# Nanobody mutations against a STAS/SEC14 domain-containing protein

The target was a STAS/SEC14 domain-containing protein from Xanthomonadaceae.

Target sequence: MEQKDYSIAFARLNGGLSATVRGERTLGNTVAYWERILEQIREQRPRWVYLCDLLSGDELAISEWRALVETMKGRGLEGLRIAHVKPNGMDHLEYCEIFAREAGIDARAFSDAGVADRWLRYGVDEESA

Starting nanobody, numbered sequentially along the chain: QVQLQESGGGSVQAGGSLKLSCAASGRTFSISLIGWFRQAPGQDREFVATIKRGGRTDYADSVKGRFTISRDNAKNTGYLQMNSLKPEDTAVYYCAAWRRGGSPGRYFYGYWGQGTQVTVSS

Folding the sequences together gives this model.
């Protein structure tokens, strides 16, 4: 597992934490940037998390998604709305939400930043559309 | 919204077989993924198998080769054929389904059944 060809930038927005990630999608990079996000959460205690995912490459394998979520249990993500925004595509993201919900984490995937922002701020998404 | 109802659980001896069913009702035409998960006493819920509308399947290593997931899209029903059952397969089995959201917007909405007990005795 290694090494980093990724960058992450953080901002505070209306009591929430915003993160933008760029680089190569690997399990190692994903674990690494989530550790950075968890550090920010412990330090700043945001009301929600917005993750703009601009990584390149294939989605994580099912086993890799499961492994990732196992490292996150009990680390302060419970009770937060976590929006995972991927403007460039949405292949096979169900496993992110599946394993997060198993761990008691409310993470949801969006193709659109505006819809994600409405859910993070107001708890509303387009269930009936 | 989607409602899911599991059936087919029960008790069997080690080495036996069971077939679980998951019938979906409601907004079923957009269901992209059906899955099975299980939870044994004192343990976290564990991924077992998933099947996409197009037929691609994925399995946990612990059940690969013994369990077969399938779906009948016309009946909006998923199935889990469980063969060569072992005592460690004893658990409550949950059906889950995901439908695609509209675009632009949320990618998926997920739904869970109430669970069905599977007990495998030695």
């Amino acid at each position: 597992m290694e090494q980093k060809d990724y960058s992450i930038a953080f901002a505070r927005l209306n009591g929430g934490l915003s993160a933008t990630v760029r680089g190569e999608r690997t399990l190692g990079n994903t674990v690494a940037y989530w550790e950075r996000i968890l550090e920010q959460i412990r330090e700043q205690r945001p009301r929600w998390v917005y993750l703009c995912d601009l990584l390149s490459g294939d989605e994580l394998a099912i086993s890799e998604w499961r492994a990732l979520v196992e490292t996150m249990k009990g680390r302060g993500l419970e009770g937060l709305r976590i929006a995972h925004v991927k403007p460039n595509g949405m292949d096979h993201l169900e496993y992110c939400e599946i394993f997060a919900r198993e761990a008691g984490i409310d993470a949801r995937a969006f193709s659109d930043a505006g819809v994600a922002d409405r859910w993070l701020r107001y708890g509303v998404d387009e269930e009936s559309a | 919204q989607v409602q899911l109802q599991e059936s087919g659980g029960g008790s069997v001896q080690a080495g036996g077989s069971l077939k679980l069913s998951c019938a979906a009702s409601g907004r079923t035409f957009s269901i992209s993924l059906i899955g099975w998960f299980r939870q044994a006493p004192g343990q976290d819920r564990e991924f077992v198998a998933t099947i996409k509308r197009g037929g691609r399947t994925d399995y946990a290593d612990s059940v690969k080769g013994r369990f077969t997931i399938s779906r009948d899209n016309a009946k909006n029903t998923g199935y889990l054929q469980m063969n060569s059952l072992k005592p460690e397969d004893t658990a409550v089995y949950y059906c889950a389904a995901w439908r695609r959201g509209g675009s632009p917007g949320r990618y998926f909405y997920g739904y869970w059944g109430q669970g069905t007990q599977v007990t495998v005795s030695s």

All structures and binding changes described here are computational predictions, not experimental observations.

## The binder's CDR loops

The first candidate combined Asp58→Asn in CDR2 with Pro104→Ile and Phe108→Tyr in CDR3, and it ranked worse than the starting nanobody. These mutations removed a negative charge, released the backbone constraint of a proline and added a hydroxyl to an aromatic ring. Neither design could be placed on the target with confidence, so there were no reliable contacts to explain the difference. The starting sequence remained the baseline.

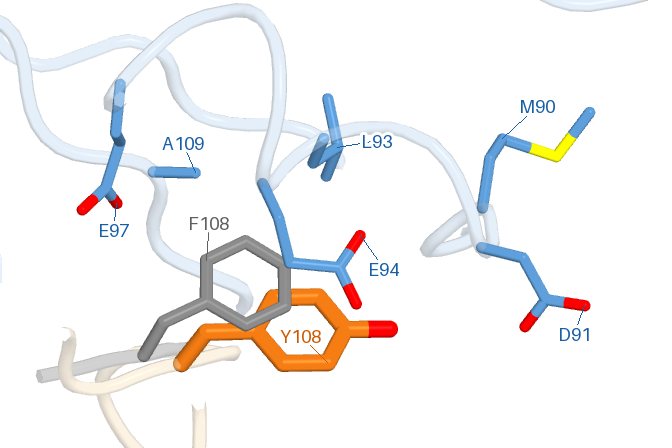
The binder's Phe108→Tyr mutation with target Met90, Asp91, Leu93, Glu94, Glu97 and Ala109, the old side chain in gray, the new one in orange and target residues in blue. Each close-up shows one of several predicted models, with close polar atoms joined by dashes; the text goes by what most predictions agree on, which may be fewer bonds.

With Gly105→Trp and Arg106→Leu, computed binding went down. A flexible glycine and a cationic arginine in CDR3 had become bulky hydrophobic residues, but the binding mode was still undefined and the loss could not be traced to any contact.

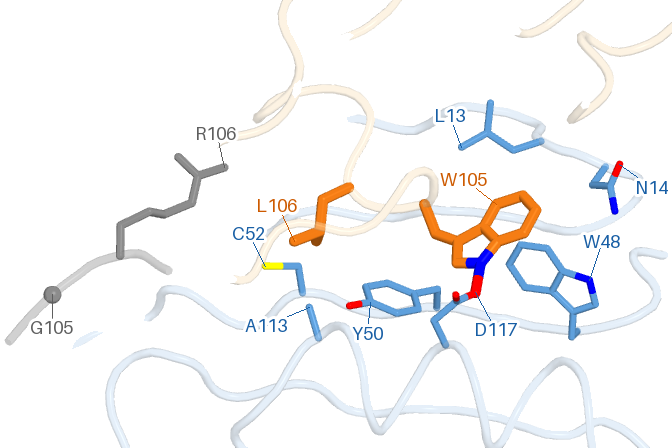
Gly105→Trp and Arg106→Leu, with the old binder laid onto the new pose and target Leu13, Asn14, Trp48, Tyr50 and Cys52 among the residues drawn.

Tyr107→Trp, tried alone in CDR3, ranked about level with the baseline. The larger ring was not enough to settle the nanobody into a credible orientation, and the mutation was set aside.

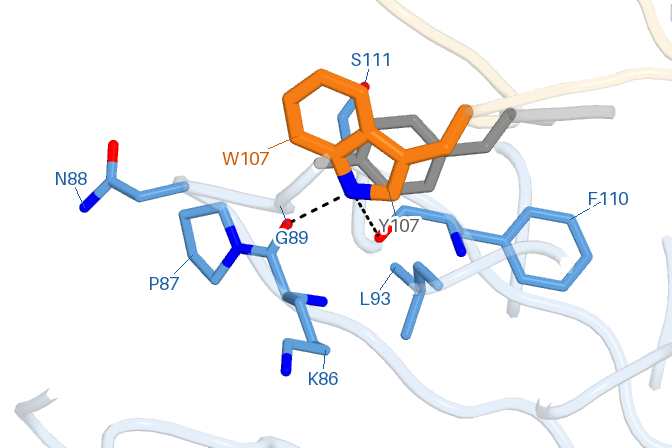
Tyr107→Trp with target Lys86, Pro87, Asn88, Gly89, Leu93, Phe110 and Ser111.

Pairing Leu33→Ile in CDR1 with Gly105→Arg in CDR3 gave a candidate that scored below the baseline. One mutation only moved a branch point, while the other put a long, charged side chain where there had been none. The placement remained too uncertain to say which mattered.

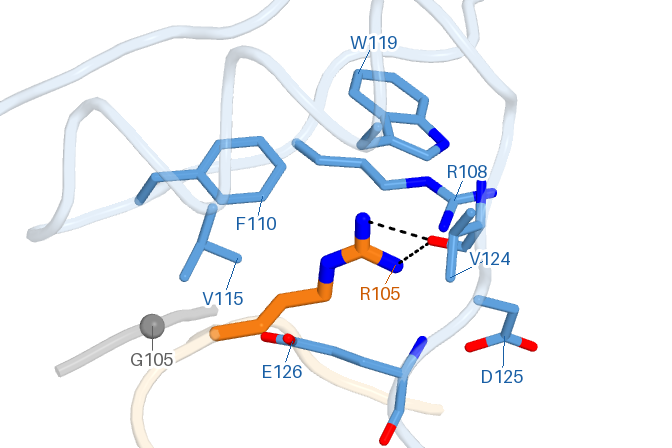
Gly105→Arg with target Arg108, Phe110, Val115, Trp119, Asp125 and Glu126.

Leu33→His, Phe108→Val and Tyr109→Val together were predicted to weaken binding. They made the CDR1 position more polar and stripped neighbouring aromatic rings from CDR3, though again no dependable complex offered a structural explanation.

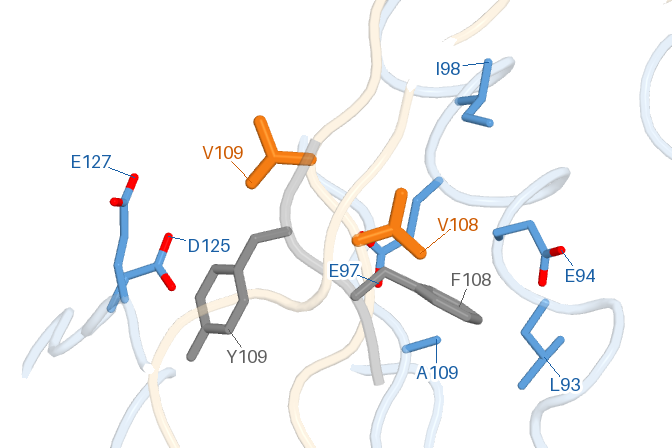
Phe108→Val and Tyr109→Val with target Leu93, Glu94, Glu97, Ile98, Asp125 and Glu127.

The next candidate carried Lys52→Glu and Asp58→Tyr in CDR2, along with Tyr107→Trp. It ranked better, and the model now placed the nanobody with confidence. The binder's Trp107 lay against target Leu93, Ala109, Phe110 and Ser111 and hydrogen-bonded to the backbone of Lys86 and Phe110. Its own main chain paired with that of target Ala109, on a strand. In CDR2, Tyr58 rested on the target's helical residues Ile62 and Phe99, a hydrophobic patch that should suit an aromatic ring better than a carboxylate. The binder's Glu52 only grazed target His92 and Tyr95.

Since the tryptophan had made little difference alone, one or both CDR2 mutations were evidently needed, perhaps to establish an orientation in which it could contribute. All three mutations entered the new baseline.

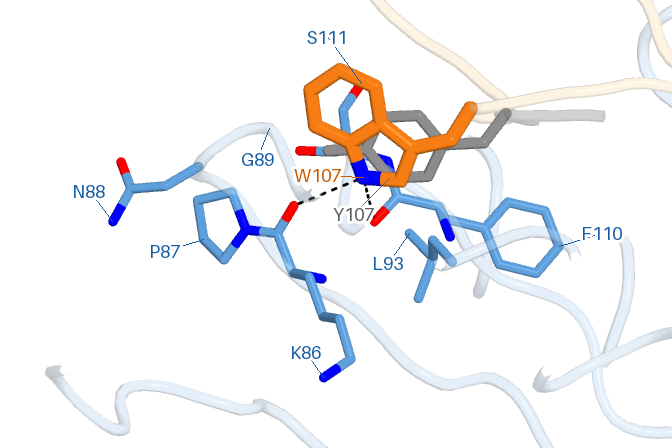
Tyr107→Trp shown among target Lys86, Pro87, Asn88, Gly89, Leu93, Phe110 and Ser111.

## CDR1, CDR2 and the target's charged residues

Leu33→Phe with Arg106→His scored far below this baseline, and the defined binding mode disappeared. The binder's Leu33 had sat against target Glu94 and Tyr95. Its Arg106 had formed salt bridges with target Glu97 and Asp125 while lying along Arg108 and Phe110, despite the like charge of Arg108. Histidine is shorter and mostly neutral, so it probably could not serve those carboxylates. The phenylalanine may also have crowded the target helix, and this candidate could not separate the two effects.

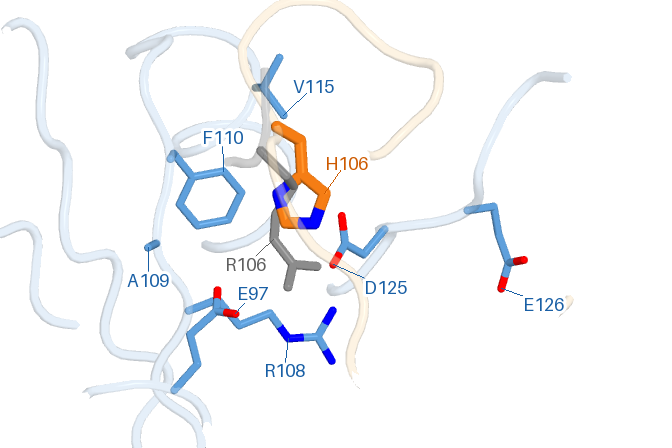
Arg106→His with target Glu97, Arg108, Phe110, Asp125 and Glu126.

Two CDR1 mutations, Ser32→Arg and Leu33→Ile, were expected to enhance affinity. The binder's Ser32 had hydrogen-bonded to target Glu94. Arginine turned that into a salt bridge and also reached target His92, leaning on it and hydrogen-bonding to it. The binder's Ile33 kept the leucine's contacts with target Glu94 and Tyr95, and Tyr58 picked up a contact with target Arg66. Charge pairing was a plausible source of the gain, but so was a subtly better fit of the isoleucine. Both mutations were carried forward.

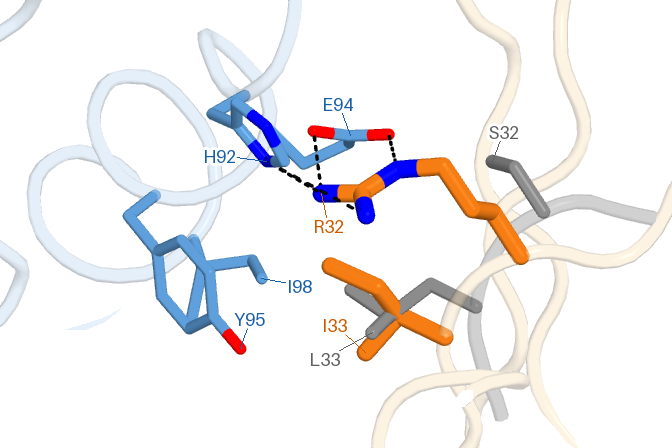
Leu33→Ile and Ser32→Arg with target His92, Glu94, Tyr95 and Ile98.

Reversing a CDR2 charge with Arg56→Glu raised computed binding again. Both side chains lay against target Ile62, but the glutamate added a hydrogen bond to target His92. The binder's Glu52 now hydrogen-bonded to that histidine too, and its Arg32 came into contact with target Asp91. This was a single mutation, so the credit belonged to it. A likely reason was that glutamate kept a carbon stem for the isoleucine while offering the histidine an acceptor. This candidate became the baseline.

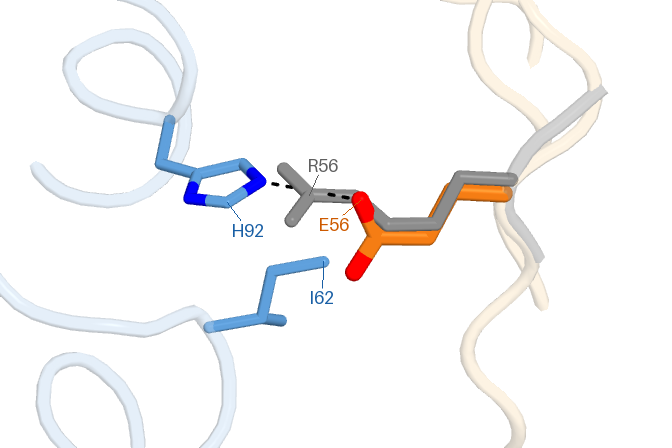
Arg56→Glu with target Ile62 and His92.

The combination of Glu56→Ser and Phe108→Tyr ranked worse. Serine at binder position 56 held no lasting contact, giving up both target Ile62 and His92. The binder's Tyr108 lay on target Leu93 and Glu94 just as the phenylalanine had, and its Trp98 gained a contact with Glu94. The shortened CDR2 side chain was the more visible loss, although a cost from the new hydroxyl could not be excluded.

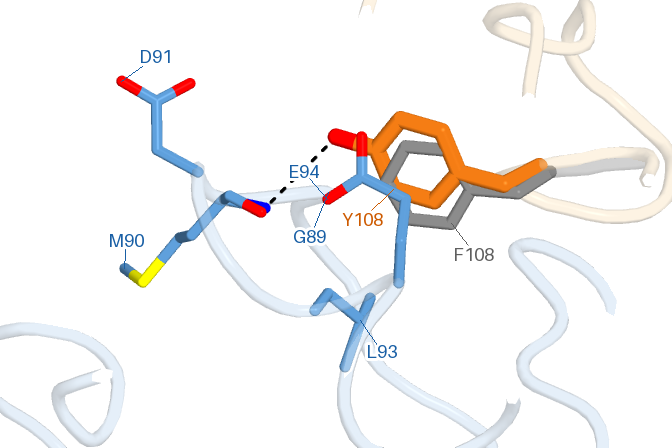
Phe108→Tyr with target Gly89, Met90, Asp91, Leu93 and Glu94.

A candidate with Glu52→Asp and Arg106→Thr was predicted to bind much more weakly. The binder's Glu52 had hydrogen-bonded to target His92, though it sat close to the like-charged Asp91, whereas the shorter aspartate only brushed Tyr95. Threonine at binder position 106 lost the salt bridges to target Glu97 and Asp125 and kept just a glancing contact with Ala109.

The nanobody also shifted on the target. Its Arg32 lost the salt bridge to target Asp91 and its close fit against Asp91 and Glu94, while framework residues Phe37 and Arg45 found target Glu102, evidently without compensating. Arg106 had now been replaced in three losing candidates, always alongside another mutation, which suggested that its reach and charge mattered without proving it.

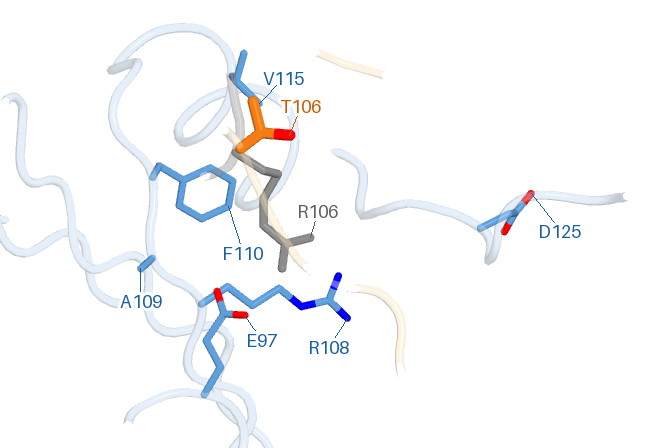
Arg106→Thr with target Glu97, Arg108, Ala109, Phe110 and Asp125.

## Aromatic contacts and the CDR3 backbone

Computed binding fell sharply with Tyr58→Trp and Trp107→Asn. The binder's Tyr58 had spanned target Ile62, Ser63, Arg66 and Phe99, but the larger tryptophan touched only Ile62. The binder's Trp107 had filled a site formed by the target's Pro87–Gly89 loop, Leu93 and Ala109–Ser111. Asparagine managed only a contact with target Met90 and a hydrogen bond to Ser111, and the bonds to the target backbone were gone. Elsewhere, binder Arg32 let go of target Asp91, and binder Glu56 of Ile62. Both aromatic sites had deteriorated, so the penalty could not be assigned to either alone.

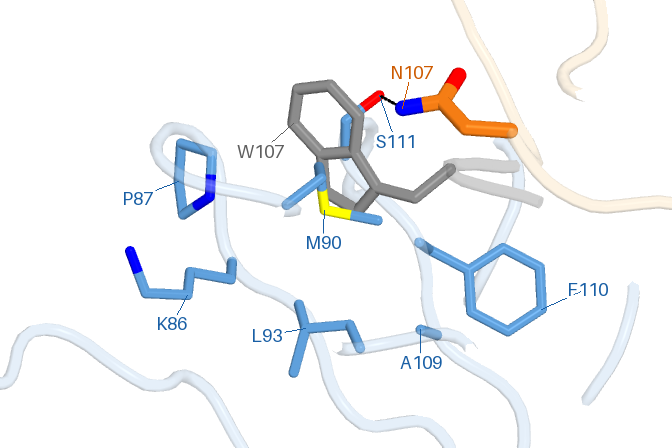
Trp107→Asn with target Lys86, Pro87, Met90, Leu93, Ala109, Phe110 and Ser111.

Arg32→Ser, a return to the original CDR1 residue, was combined with Gly101→Ser in CDR3, and the candidate scored above the baseline. The binder's Arg32 had by then been forming salt bridges with target Asp91 and Glu94, while serine kept only a hydrogen bond to Glu94. The binder's Ser101 lightly touched target Ser128 and Ala129, where glycine had made no persistent contact.

These local changes did not explain the gain, and binder Glu56 even lost its hydrogen bond to target His92. CDR3 seemed to seat more closely, however: Gly105 gained a main-chain hydrogen bond with target Asp112, Trp98 met target Glu94, and Trp107 pressed against target Lys86. Whichever mutation was responsible, the salt bridges from position 32 were dispensable in this setting. Both serines went into the baseline.

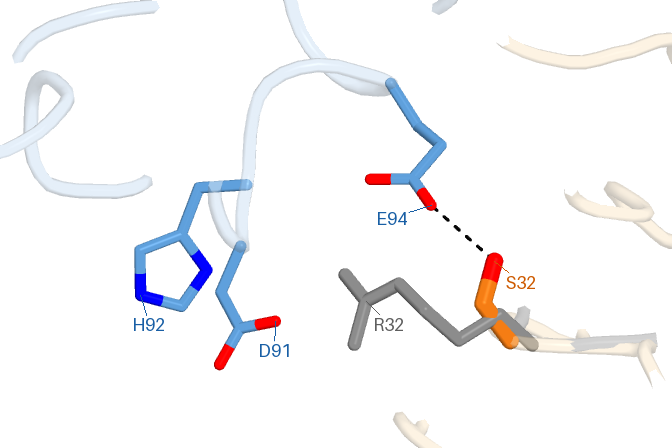
Arg32→Ser with target Asp91, His92 and Glu94.

Gly102→Pro, Phe108→Tyr and Tyr109→Phe, all in CDR3, were expected to reduce affinity substantially. Proline lost the glycine's faint contact with target Ala129. The binder's Tyr108 kept the phenylalanine's contacts with target Leu93, Glu94, Glu97 and Ala109, and added a hydrogen bond to the Leu93 backbone. The binder's Phe109 still lay along the target's tail, at Asp125–Glu127, but lacked the tyrosine's hydrogen bonds to the backbone of Glu126 and Ser128.

Other CDR3 contacts also went, namely Trp98 with target Glu94, Arg100 with target Gly89, and Gly105 with target Asp112. The missing hydroxyl at position 109 and a loop constrained by proline were both reasonable suspects.

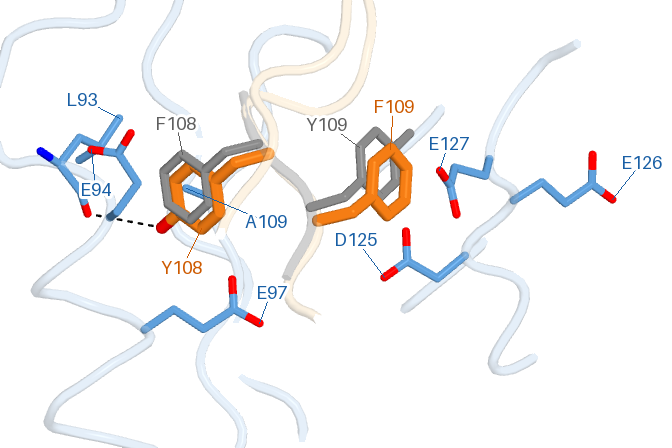
Phe108→Tyr and Tyr109→Phe with target Leu93, Glu94, Glu97, Ala109 and Asp125–Glu127.

The candidate bearing Trp107→Tyr and Gly110→Thr ranked worse. Tyrosine occupied much of the same site, keeping the main-chain pairing with target Ala109 and hydrogen-bonding to the backbone from Lys86 to Gly89. It lost the bond to target Phe110, though, and no longer lay snugly against Pro87 and Asn88. The binder's Thr110 only skimmed target Glu97 and Arg101, where glycine had no regular partner.

Binder Arg106 and Tyr109 gained contacts with target Ala109 and Glu126, respectively, while Arg100 and Tyr111 lost ones with target Gly89 and Glu127. The indole may have filled the site better, but tyrosine and tryptophan had ranked alike in the starting design, and the threonine could equally have disturbed the loop.

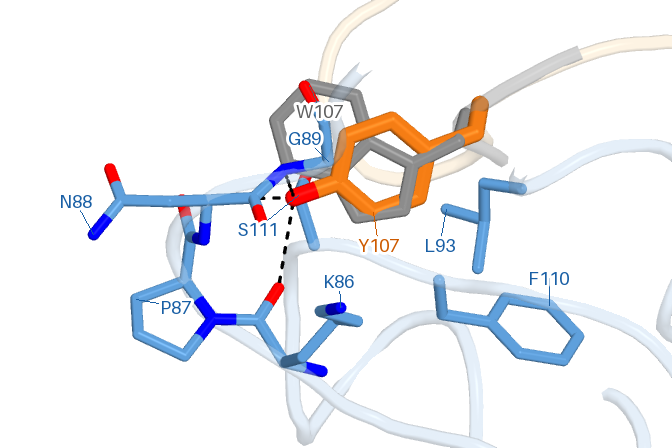
Trp107→Tyr with target Lys86, Pro87, Asn88, Gly89, Leu93, Phe110 and Ser111.

Tyr58→Asp, Gly102→Leu and Gly105→Leu produced a candidate that scored far below the baseline and had no trustworthy placement. Aspartate removed the binder's ring from the target patch around Ile62 and Phe99. The binder's Gly102 had been only at the fringe, by target Ala129, but its Gly105 had made main-chain hydrogen bonds with target Ser111 and Asp112. A leucine might obstruct so close an approach, though any of the three mutations could have contributed.

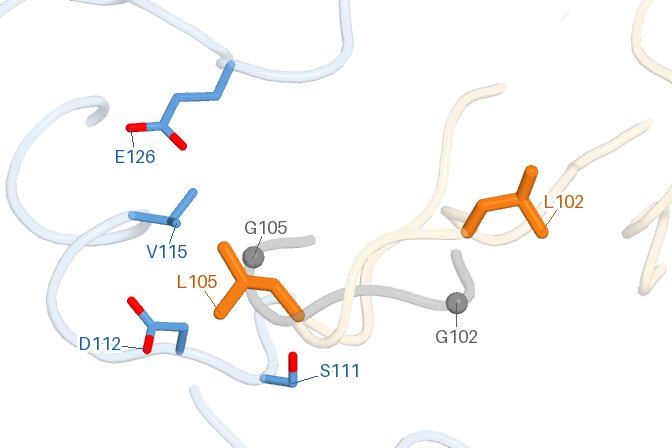
Gly105→Leu and Gly102→Leu with target Ser111, Asp112, Val115 and Glu126.

## The interface as a whole

The best design was the baseline established by Arg32→Ser and Gly101→Ser. It differed from the start by Leu33→Ile, Lys52→Glu, Arg56→Glu, Asp58→Tyr, Gly101→Ser and Tyr107→Trp, ranked far better, and had a confidently predicted interface.

Final sequence: QVQLQESGGGSVQAGGSLKLSCAASGRTFSISIIGWFRQAPGQDREFVATIERGGETYYADSVKGRFTISRDNAKNTGYLQMNSLKPEDTAVYYCAAWRRSGSPGRWFYGYWGQGTQVTVSS

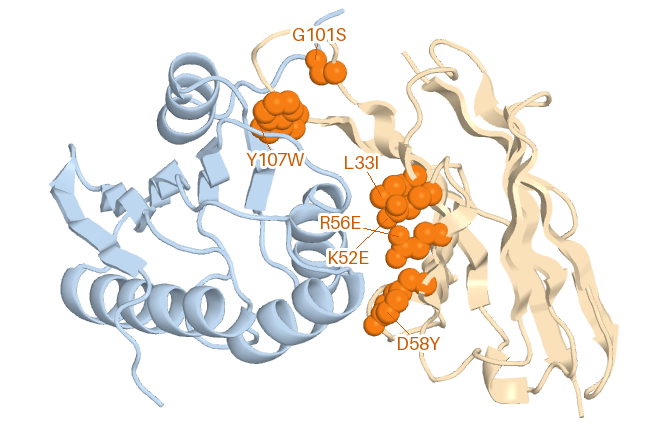
The whole final complex, with the target in pale blue, the binder in pale orange and the side chains that differ from the start as orange spheres.

The predictions favored a CDR3 laid closely along the target's Ala109–Asp112 backbone. On the binder, that meant glycine at 105, a long cation at 106 for target Glu97 and Asp125, and tryptophan at 107 between target Leu93, Phe110 and the Lys86–Gly89 loop. It also meant phenylalanine at 108 against target Leu93 and Glu94, and tyrosine at 109 to hydrogen-bond to the target's tail.

Around the target's helices, they favored binder Tyr58 over Ile62 and Phe99, and glutamates at binder positions 52 and 56, by His92 and Ile62 respectively. An aliphatic residue at binder position 33 suited target Tyr95 and Ile98, with the framework's Phe37 and Phe47 also covering Ile98. Serine at binder position 32 was sufficient for target Glu94.

They disfavored candidates that replaced the binder's Arg106, shortened its CDR2 glutamates, exchanged the rings at 58 or 107–109, or put larger residues in place of Gly102, Gly105 or Gly110. Those mutations were tested in combinations, so the predictions supported the overall pattern more firmly than any single position.